The target is a STAS domain-containing protein from Pseudomonadota.

Target sequence: MRLASHLDLGAAAPLLAEFKRARRQPIEVDASAVERIGGLCLQALLAAEATWRADSVPFRIVQPSQSFVEALRLAGAESILMPEATQ

Starting binder sequence: SPEEIVESIKEILRNAEGISYTPPVKPEGSEDYSLHVFAKSGKPLFQVDYNEDDVIITQYSPEEQAKELIKKLAKEAKVKVYPYGQLEEILQQ

Backbone model:
Amino acid sequence: MRLASHLDLGAAAPLLAEFKRARRQPIEVDASAVERIGGLCLQALLAAEATWRADSVPFRIVQPSQSFVEALRLAGAESILMPEATQ
Amino acid sequence: SPEEIVESIKEILRNAEGISYTPPVKPEGSEDYSLHVFAKSGKPLFQVDYNEDDVIITQYSPEEQAKELIKKLAKEAKVKVYPYGQLEEILQQ
């Protein structure tokens, strides 16, 4: 799964729909193109991580852009979504 | 209008105790503005995103401080609120 460059409010519903379709399958979320992520899309990622963790299925963010990492830090989400990066 | 709603939100935030918040920022290429609200400790509480059509609050922390402030904002400003854990419930249906 590759994230769009501008994850504004309007991108949240399609993003959730993609996660719903991929549920119970290992997933790699490519964040290399991300230039901006809004709060609702960020919450969709947090919800996906929690859902995959509850299902005991691998969930990974890969190749995160600098903008993506900065957004996670502002929201306190880096340790949740990218625990390897904080160790 | 969303701008008037946000000005009401900023007035409420300006008068709230034990928090700080960022100025609204609209990144290049984005249609949306964002501002972030933090506890005095620096803990992220919630985010406000808005454009010409919508004002949305997304809660990052389950803390009562975040819940109470968001509840006040939702009463005084007509916004859509996504409480902590709501998107998780939607996804798991």
């Amino acid at each position: 799964m590759r994230l769009a460059s501008h994850l504004d409010l309007g991108a949240a519903a399609p993003l959730l729909a993609e996660f719903k379709r991929a549920r119970r399958q290992p997933i790699e979320v490519d964040a290399s193109a991300v230039e901006r992520i809004g709060g609702l899309c960020l919450q969709a990622l947090l919800a996906a991580e929690a859902t995959w963790r509850a299902d005991s299925v691998p969930f990974r963010i890969v190749q995160p852009s600098q903008s993506f990492v900065e957004a996670l830090r502002l929201a306190g989400a880096e340790s949740i979504l990218m625990p390897e990066a904080t160790q | 209008s969303p701008e008037e709603i946000v000005e009401s939100i900023k007035e409420i935030l300006r008068n709230a105790e034990g928090i700080s918040y960022t100025p609204p920022v609209k990144p290049e290429g984005s249609e949306d503005y964002s501002l972030h609200v933090f506890a005095k400790s620096g803990k992220p509480l919630f985010q406000v995103d808005y454009n010409e059509d919508d004002v949305i609050i997304t809660q990052y922390s389950p803390e009562e401080q975040a819940k109470e402030l968001i509840k006040k904002l939702a009463k005084e400003a007509k916004v859509k609120v996504y409480p902590y854990g709501q998107l998780e419930e939607i996804l798991q249906q």

All structures and binding outcomes here are computed predictions, not laboratory measurements.

Problem: What does Leu91Gln, in the binder's third helix, do to the starting design?

Solution: The variant scores below the start, which remains the working design. Leu91 nestles among the target's Phe19, Lys20, Ala47, Ala48 and Thr51, whereas glutamine only grazes Lys20. A polar amide probably suits this largely nonpolar patch poorly.

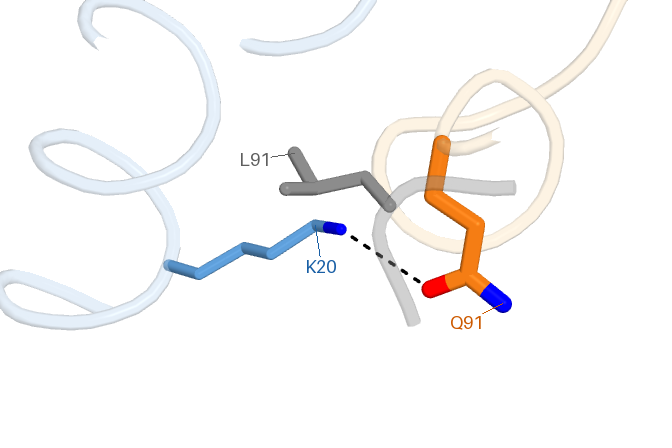
Leu91Gln near target Lys20, with the old binder overlaid on the new pose: old side chain gray, new orange, target residues blue. Each close-up shows one of several predicted models, with close polar atoms joined by dashes; the discussion ignores those that don't recur across predictions.

Problem: How does Asp49Glu + Leu87Ile, in the binder's third strand and third helix, fare?

Solution: It is expected to hurt. The longer Glu49 hydrogen-bonds to the target's Gly39 and Leu40 backbone but gives up aspartate's salt bridge with target Arg36. Ile87 trades the target's Ala44 for Leu16 and Ala47. Binder Ser34 also loses its bond to Arg36, so poorer pairing with that arginine may contribute.

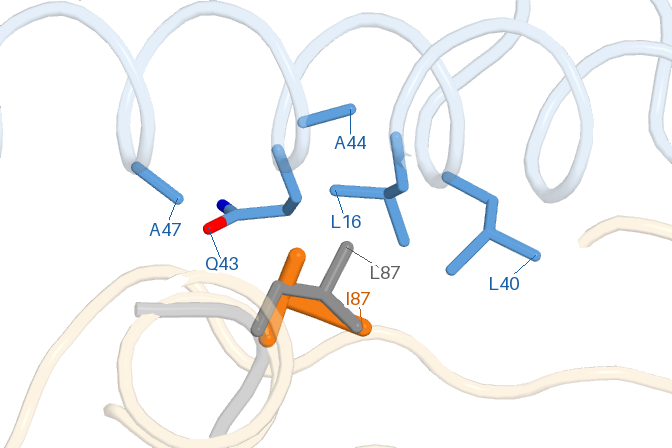
Leu87Ile among target Leu16, Leu40, Gln43, Ala44 and Ala47.

Problem: What follows from Ile56Val in the binder's fourth strand?

Solution: This variant scores above the working design and replaces it. Both side chains rest against target Leu9, and valine retains the branched, nonpolar character that suits a strand. The contacts do not explain the gain.

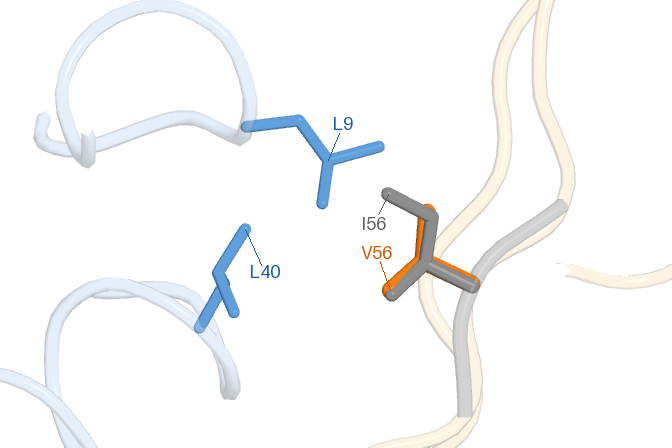
Ile56Val beside target Leu9 and Leu40.

Problem: What about Asp32Glu + Asp54Glu + Tyr60Ile, all in binder loops?

Solution: The combination is expected to help and is carried forward. Glu32, like aspartate, hydrogen-bonds to the target's Leu9 backbone despite the nearby negative charge of target Asp8. The longer Glu54 newly reaches Leu9. Ile60 only brushes the target, where tyrosine lay against its Leu42, Gln43 and Ala75. Binder Pro83 and Leu87 gain backbone hydrogen bonds to Gln43. No single change can take the credit.

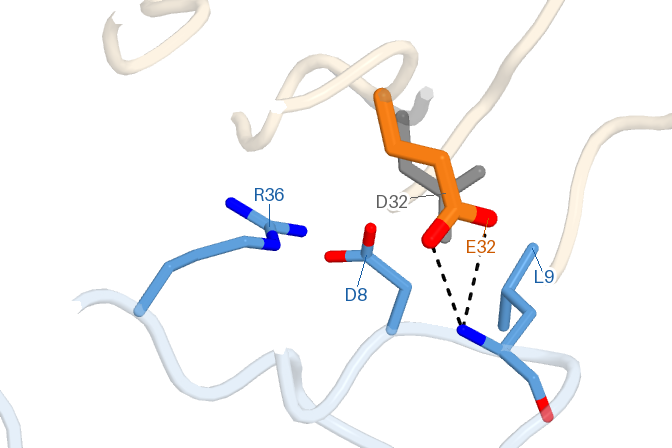
Asp32Glu with target Asp8, Leu9 and Arg36.

Problem: How does the binder respond to Tyr84Arg + Leu91Phe, before and within its third helix?

Solution: It scores far below the working design. Position 84 stays marginal to the interface. Phe91 keeps leucine's neighbors and adds target Arg23, but the backbone bonds from binder Pro83 and Leu87 to target Gln43 vanish. The bulkier ring may shift the helix, though its effect is not isolated.

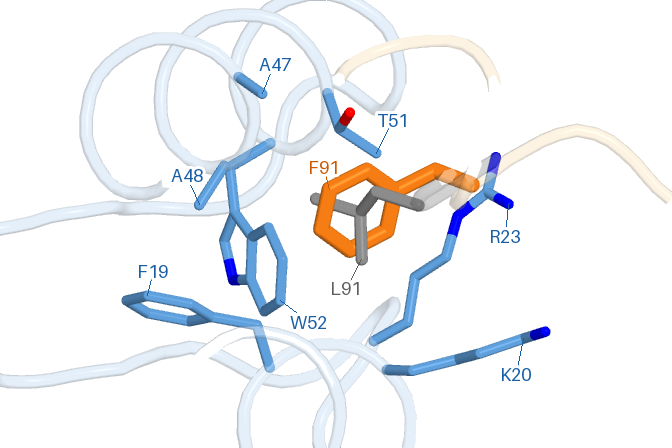
Leu91Phe amid target residues including Phe19, Lys20, Arg23 and Thr51.

Problem: What happens with Glu32Trp + Gln92Trp, in a binder loop and the third helix?

Solution: These changes are expected to hurt greatly. Trp32 still touches target Asp8 and Leu9 but loses the bond to Leu9's backbone, plausibly because it has no side-chain oxygen to accept it. Trp92 preserves glutamine's contacts with target Arg23 and Thr51 and adds Ala54, making the loop the more visible suspect.

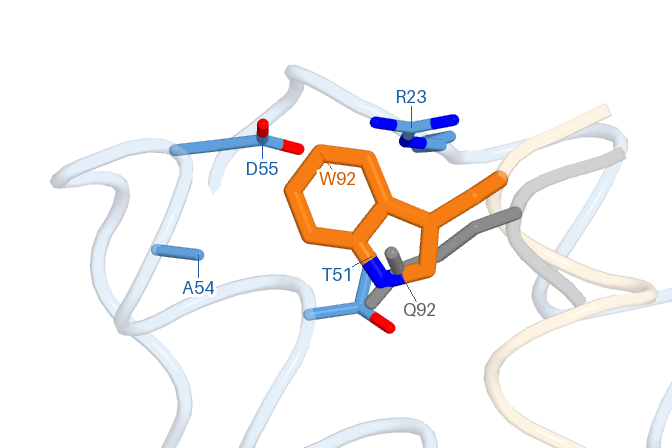
Gln92Trp near target Arg23, Thr51, Ala54 and Asp55.

Problem: Suppose the same binder loop takes Glu28Leu + Glu32Arg. What then?

Solution: The variant scores far below the working design. Arginine might seem a natural partner for target Asp8, yet Arg32 forms no salt bridge and merely leans on target Leu9, without the backbone bond. Leu28 gains a backbone bond to target Arg36, while binder Ser34 loses its bond there. An acid at 32 apparently suits this site better.

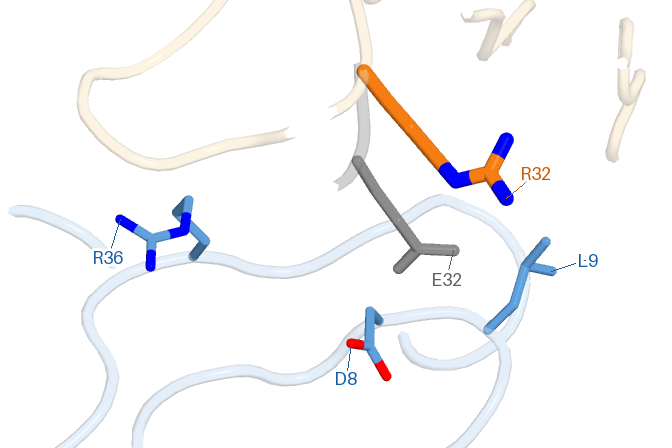
Glu32Arg with target Asp8, Leu9 and Arg36.

Problem: Where does Phe38Ala + Leu87Ile + Glu88Ala, in the second strand and third helix, leave the binder?

Solution: It scores far below the working design. Ala38 cannot reach target Leu74 as phenylalanine does. Ile87 keeps leucine's packing partners, and Ala88 retains target Ala47 but not Ala50. Lost nonpolar cover on Leu74 is one plausible cost; another is isoleucine, whose branching near the backbone suits helices less well.

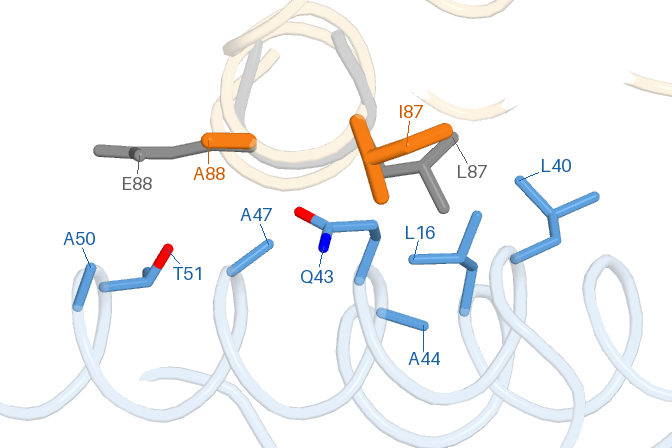
Leu87Ile + Glu88Ala facing target residues including Leu40, Gln43, Ala47 and Ala50.

Problem: What comes of Ser30Val + Asp49Thr + Gln92Leu, spread across a binder loop, strand and helix?

Solution: Together they are expected to hurt badly. Val30 loses serine's hydrogen bond to target Asp8. Thr49 loses both the salt bridge to target Arg36 and the bond to the target's Gly39 backbone. Leu92 loses the bond to target Thr51. Each change removes a polar pairing, and any could matter.

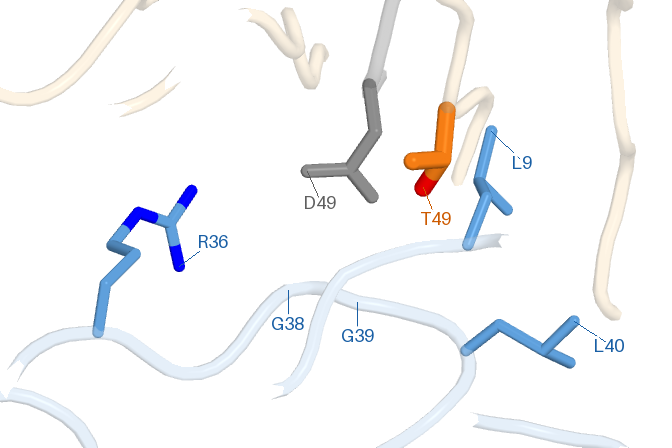
Asp49Thr near target Leu9, Arg36, Gly38, Gly39 and Leu40.

Problem: How does Ile60Val + Gln93Asn, shortening a loop residue and the binder's terminal residue, compare?

Solution: It scores below the working design. Ile60 skims the target's Gly39, Leu42 and Ala75, while valine skims only Ala75. Position 93 hardly meets target Lys20 either way. Binder Leu87's backbone bond to target Gln43 disappears, which may contribute, even as binder Glu32 gains a salt bridge with target Arg36.

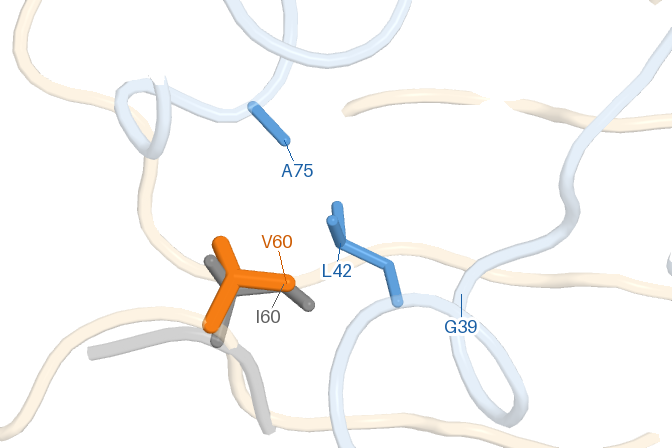
Ile60Val beside target Gly39, Leu42 and Ala75.

Problem: What does Gln92Gly do at the end of the binder's third helix?

Solution: This change alone is expected to hurt greatly. Glutamine lies against target Arg23 and Thr51 and hydrogen-bonds to the latter; glycine scarcely reaches Arg23. Binder Pro83 and Leu87 also lose their bonds to target Gln43, suggesting that the missing side chain, or glycine's flexibility, unsettles the helix.

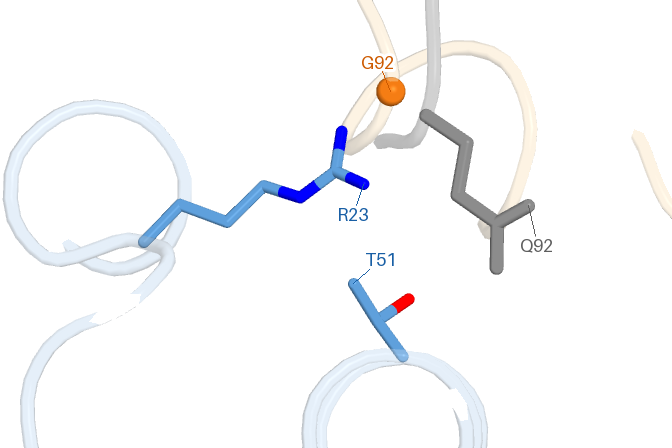
Gln92Gly near target Arg23 and Thr51.

Problem: And Pro27Ala + Gln86Lys, in a binder loop and the third helix?

Solution: The pair scores above the working design and is kept. Ala27 meets target Arg36 as proline does, and position 86 still only grazes target Gln43. Nearby, binder Ser30 gains contact with target His6, and binder Glu32 forms a salt bridge with Arg36. Removing proline may let the loop settle, but that bridge also appears in lower-scoring variants, so it is no sufficient explanation.

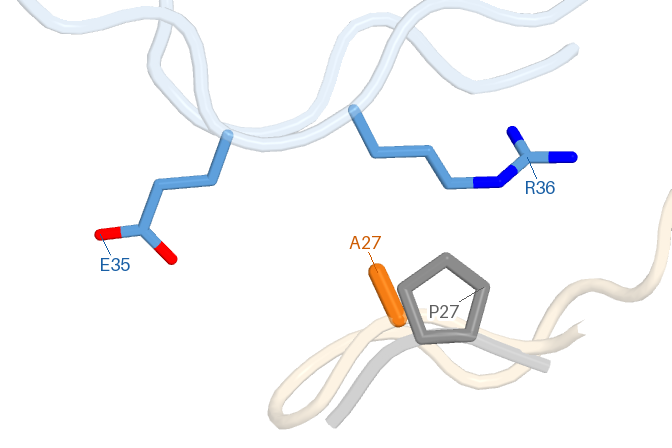
Pro27Ala beside target Glu35 and Arg36.

Problem: What is the effect of Gln47Ile + Tyr84Lys, in the binder's third strand and a loop?

Solution: The variant scores about level with the working design, which stays. Position 47 still covers target Gly39, and position 84 still brushes target Gln43. Both seem tolerant, hinting that Leu91Phe may be the costlier part of Tyr84Arg + Leu91Phe.

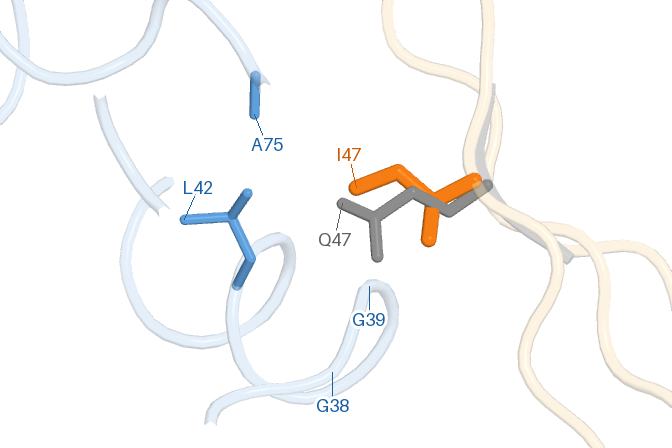
Gln47Ile near target Gly38, Gly39, Leu42 and Ala75.

Problem: How does Glu32Met + Leu87Tyr, in a binder loop and the third helix, turn out?

Solution: It scores far below the working design. Met32 touches more of the target but forfeits the bond to its Leu9 backbone and the salt bridge with its Arg36. Binder Asp49 loses its bridge too. Tyr87 reaches target Ala12 but drops the backbone bond to target Gln43. Extra packing apparently cannot replace these polar links.

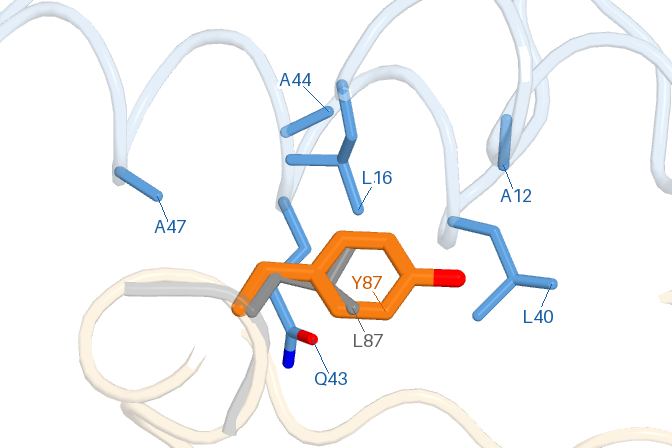
Leu87Tyr among target Ala12, Leu16, Leu40, Gln43, Ala44 and Ala47.

Problem: What about Leu35Phe + Glu64Lys + Glu88Ala, in the binder's second strand and its second and third helices?

Solution: They are expected to make little difference and are not adopted. Positions 35 and 64 have no lasting target contact before or after, and Ala88 touches target Ala47 just as glutamate does. The charge at 88 seems dispensable.

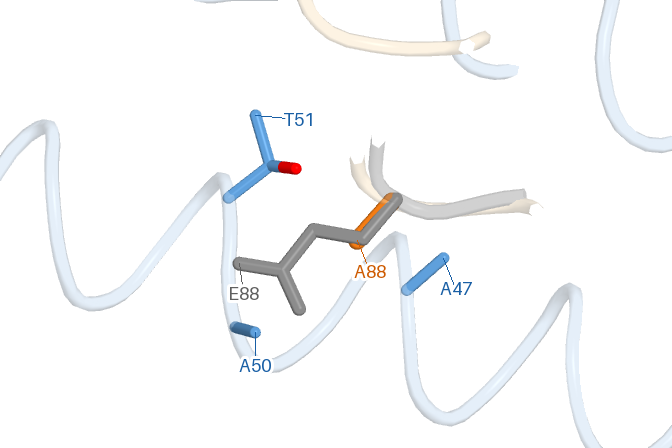
Glu88Ala facing target Ala47, Ala50 and Thr51.

Problem: What happens when Glu28Lys + Glu76Lys + Glu88Ala makes a binder loop and two helices more positive?

Solution: The variant scores about the same, so the working design stands. Position 28 bonds to target His6 through its backbone, which lysine supplies equally well. Position 76 stays out of contact, and Ala88 again meets target Ala47.

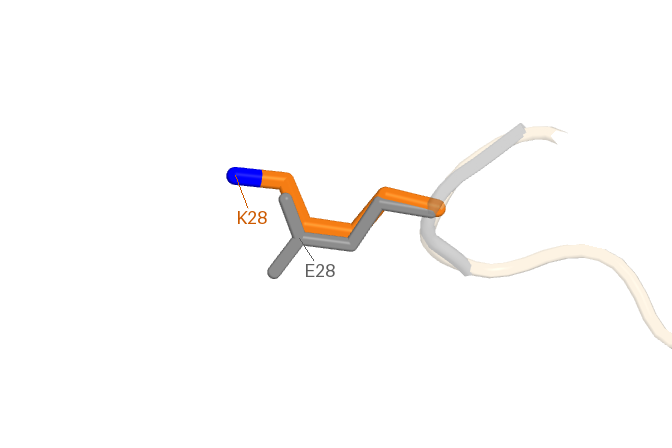
Glu28Lys, with no target residue close enough to draw.

The best design overall carries Pro27Ala + Asp32Glu + Asp54Glu + Ile56Val + Tyr60Ile + Gln86Lys. It scores far above the start, with a confidently predicted interface.

Final binder sequence: SPEEIVESIKEILRNAEGISYTPPVKAEGSEEYSLHVFAKSGKPLFQVDYNEDEVVITQISPEEQAKELIKKLAKEAKVKVYPYGKLEEILQQ

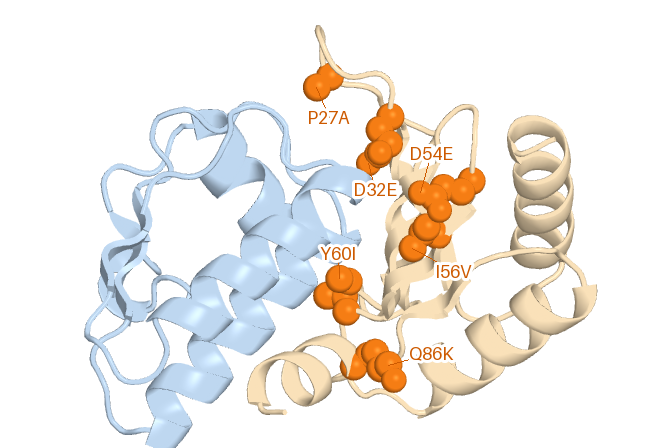
The final complex, with the target pale blue, the binder pale orange and side chains that differ from the start as orange spheres.

The predictions favor a binder that serves two different surfaces. Against the target's helices, they favor leucines at binder positions 87 and 91, covering the patch around target Leu16, Phe19 and Leu40, with binder Gln92 bonding to target Thr51. Around the target's Leu9, Arg36 and Gly39, they favor acids at binder positions 32 and 49, which can pair with both arginine and backbone, supported by binder Ser30 and Ser34 and a compact Val56. Binder Phe38 appears worth keeping against target Leu74, while binder positions 28, 47, 84 and 88 look more permissive.

The clearest changes to avoid in the binder are glutamine at 91 and glycine at 92. Combined changes also argue against aromatic rings at 87 or 91, isoleucine at 87, removing either acid, and lengthening Asp49.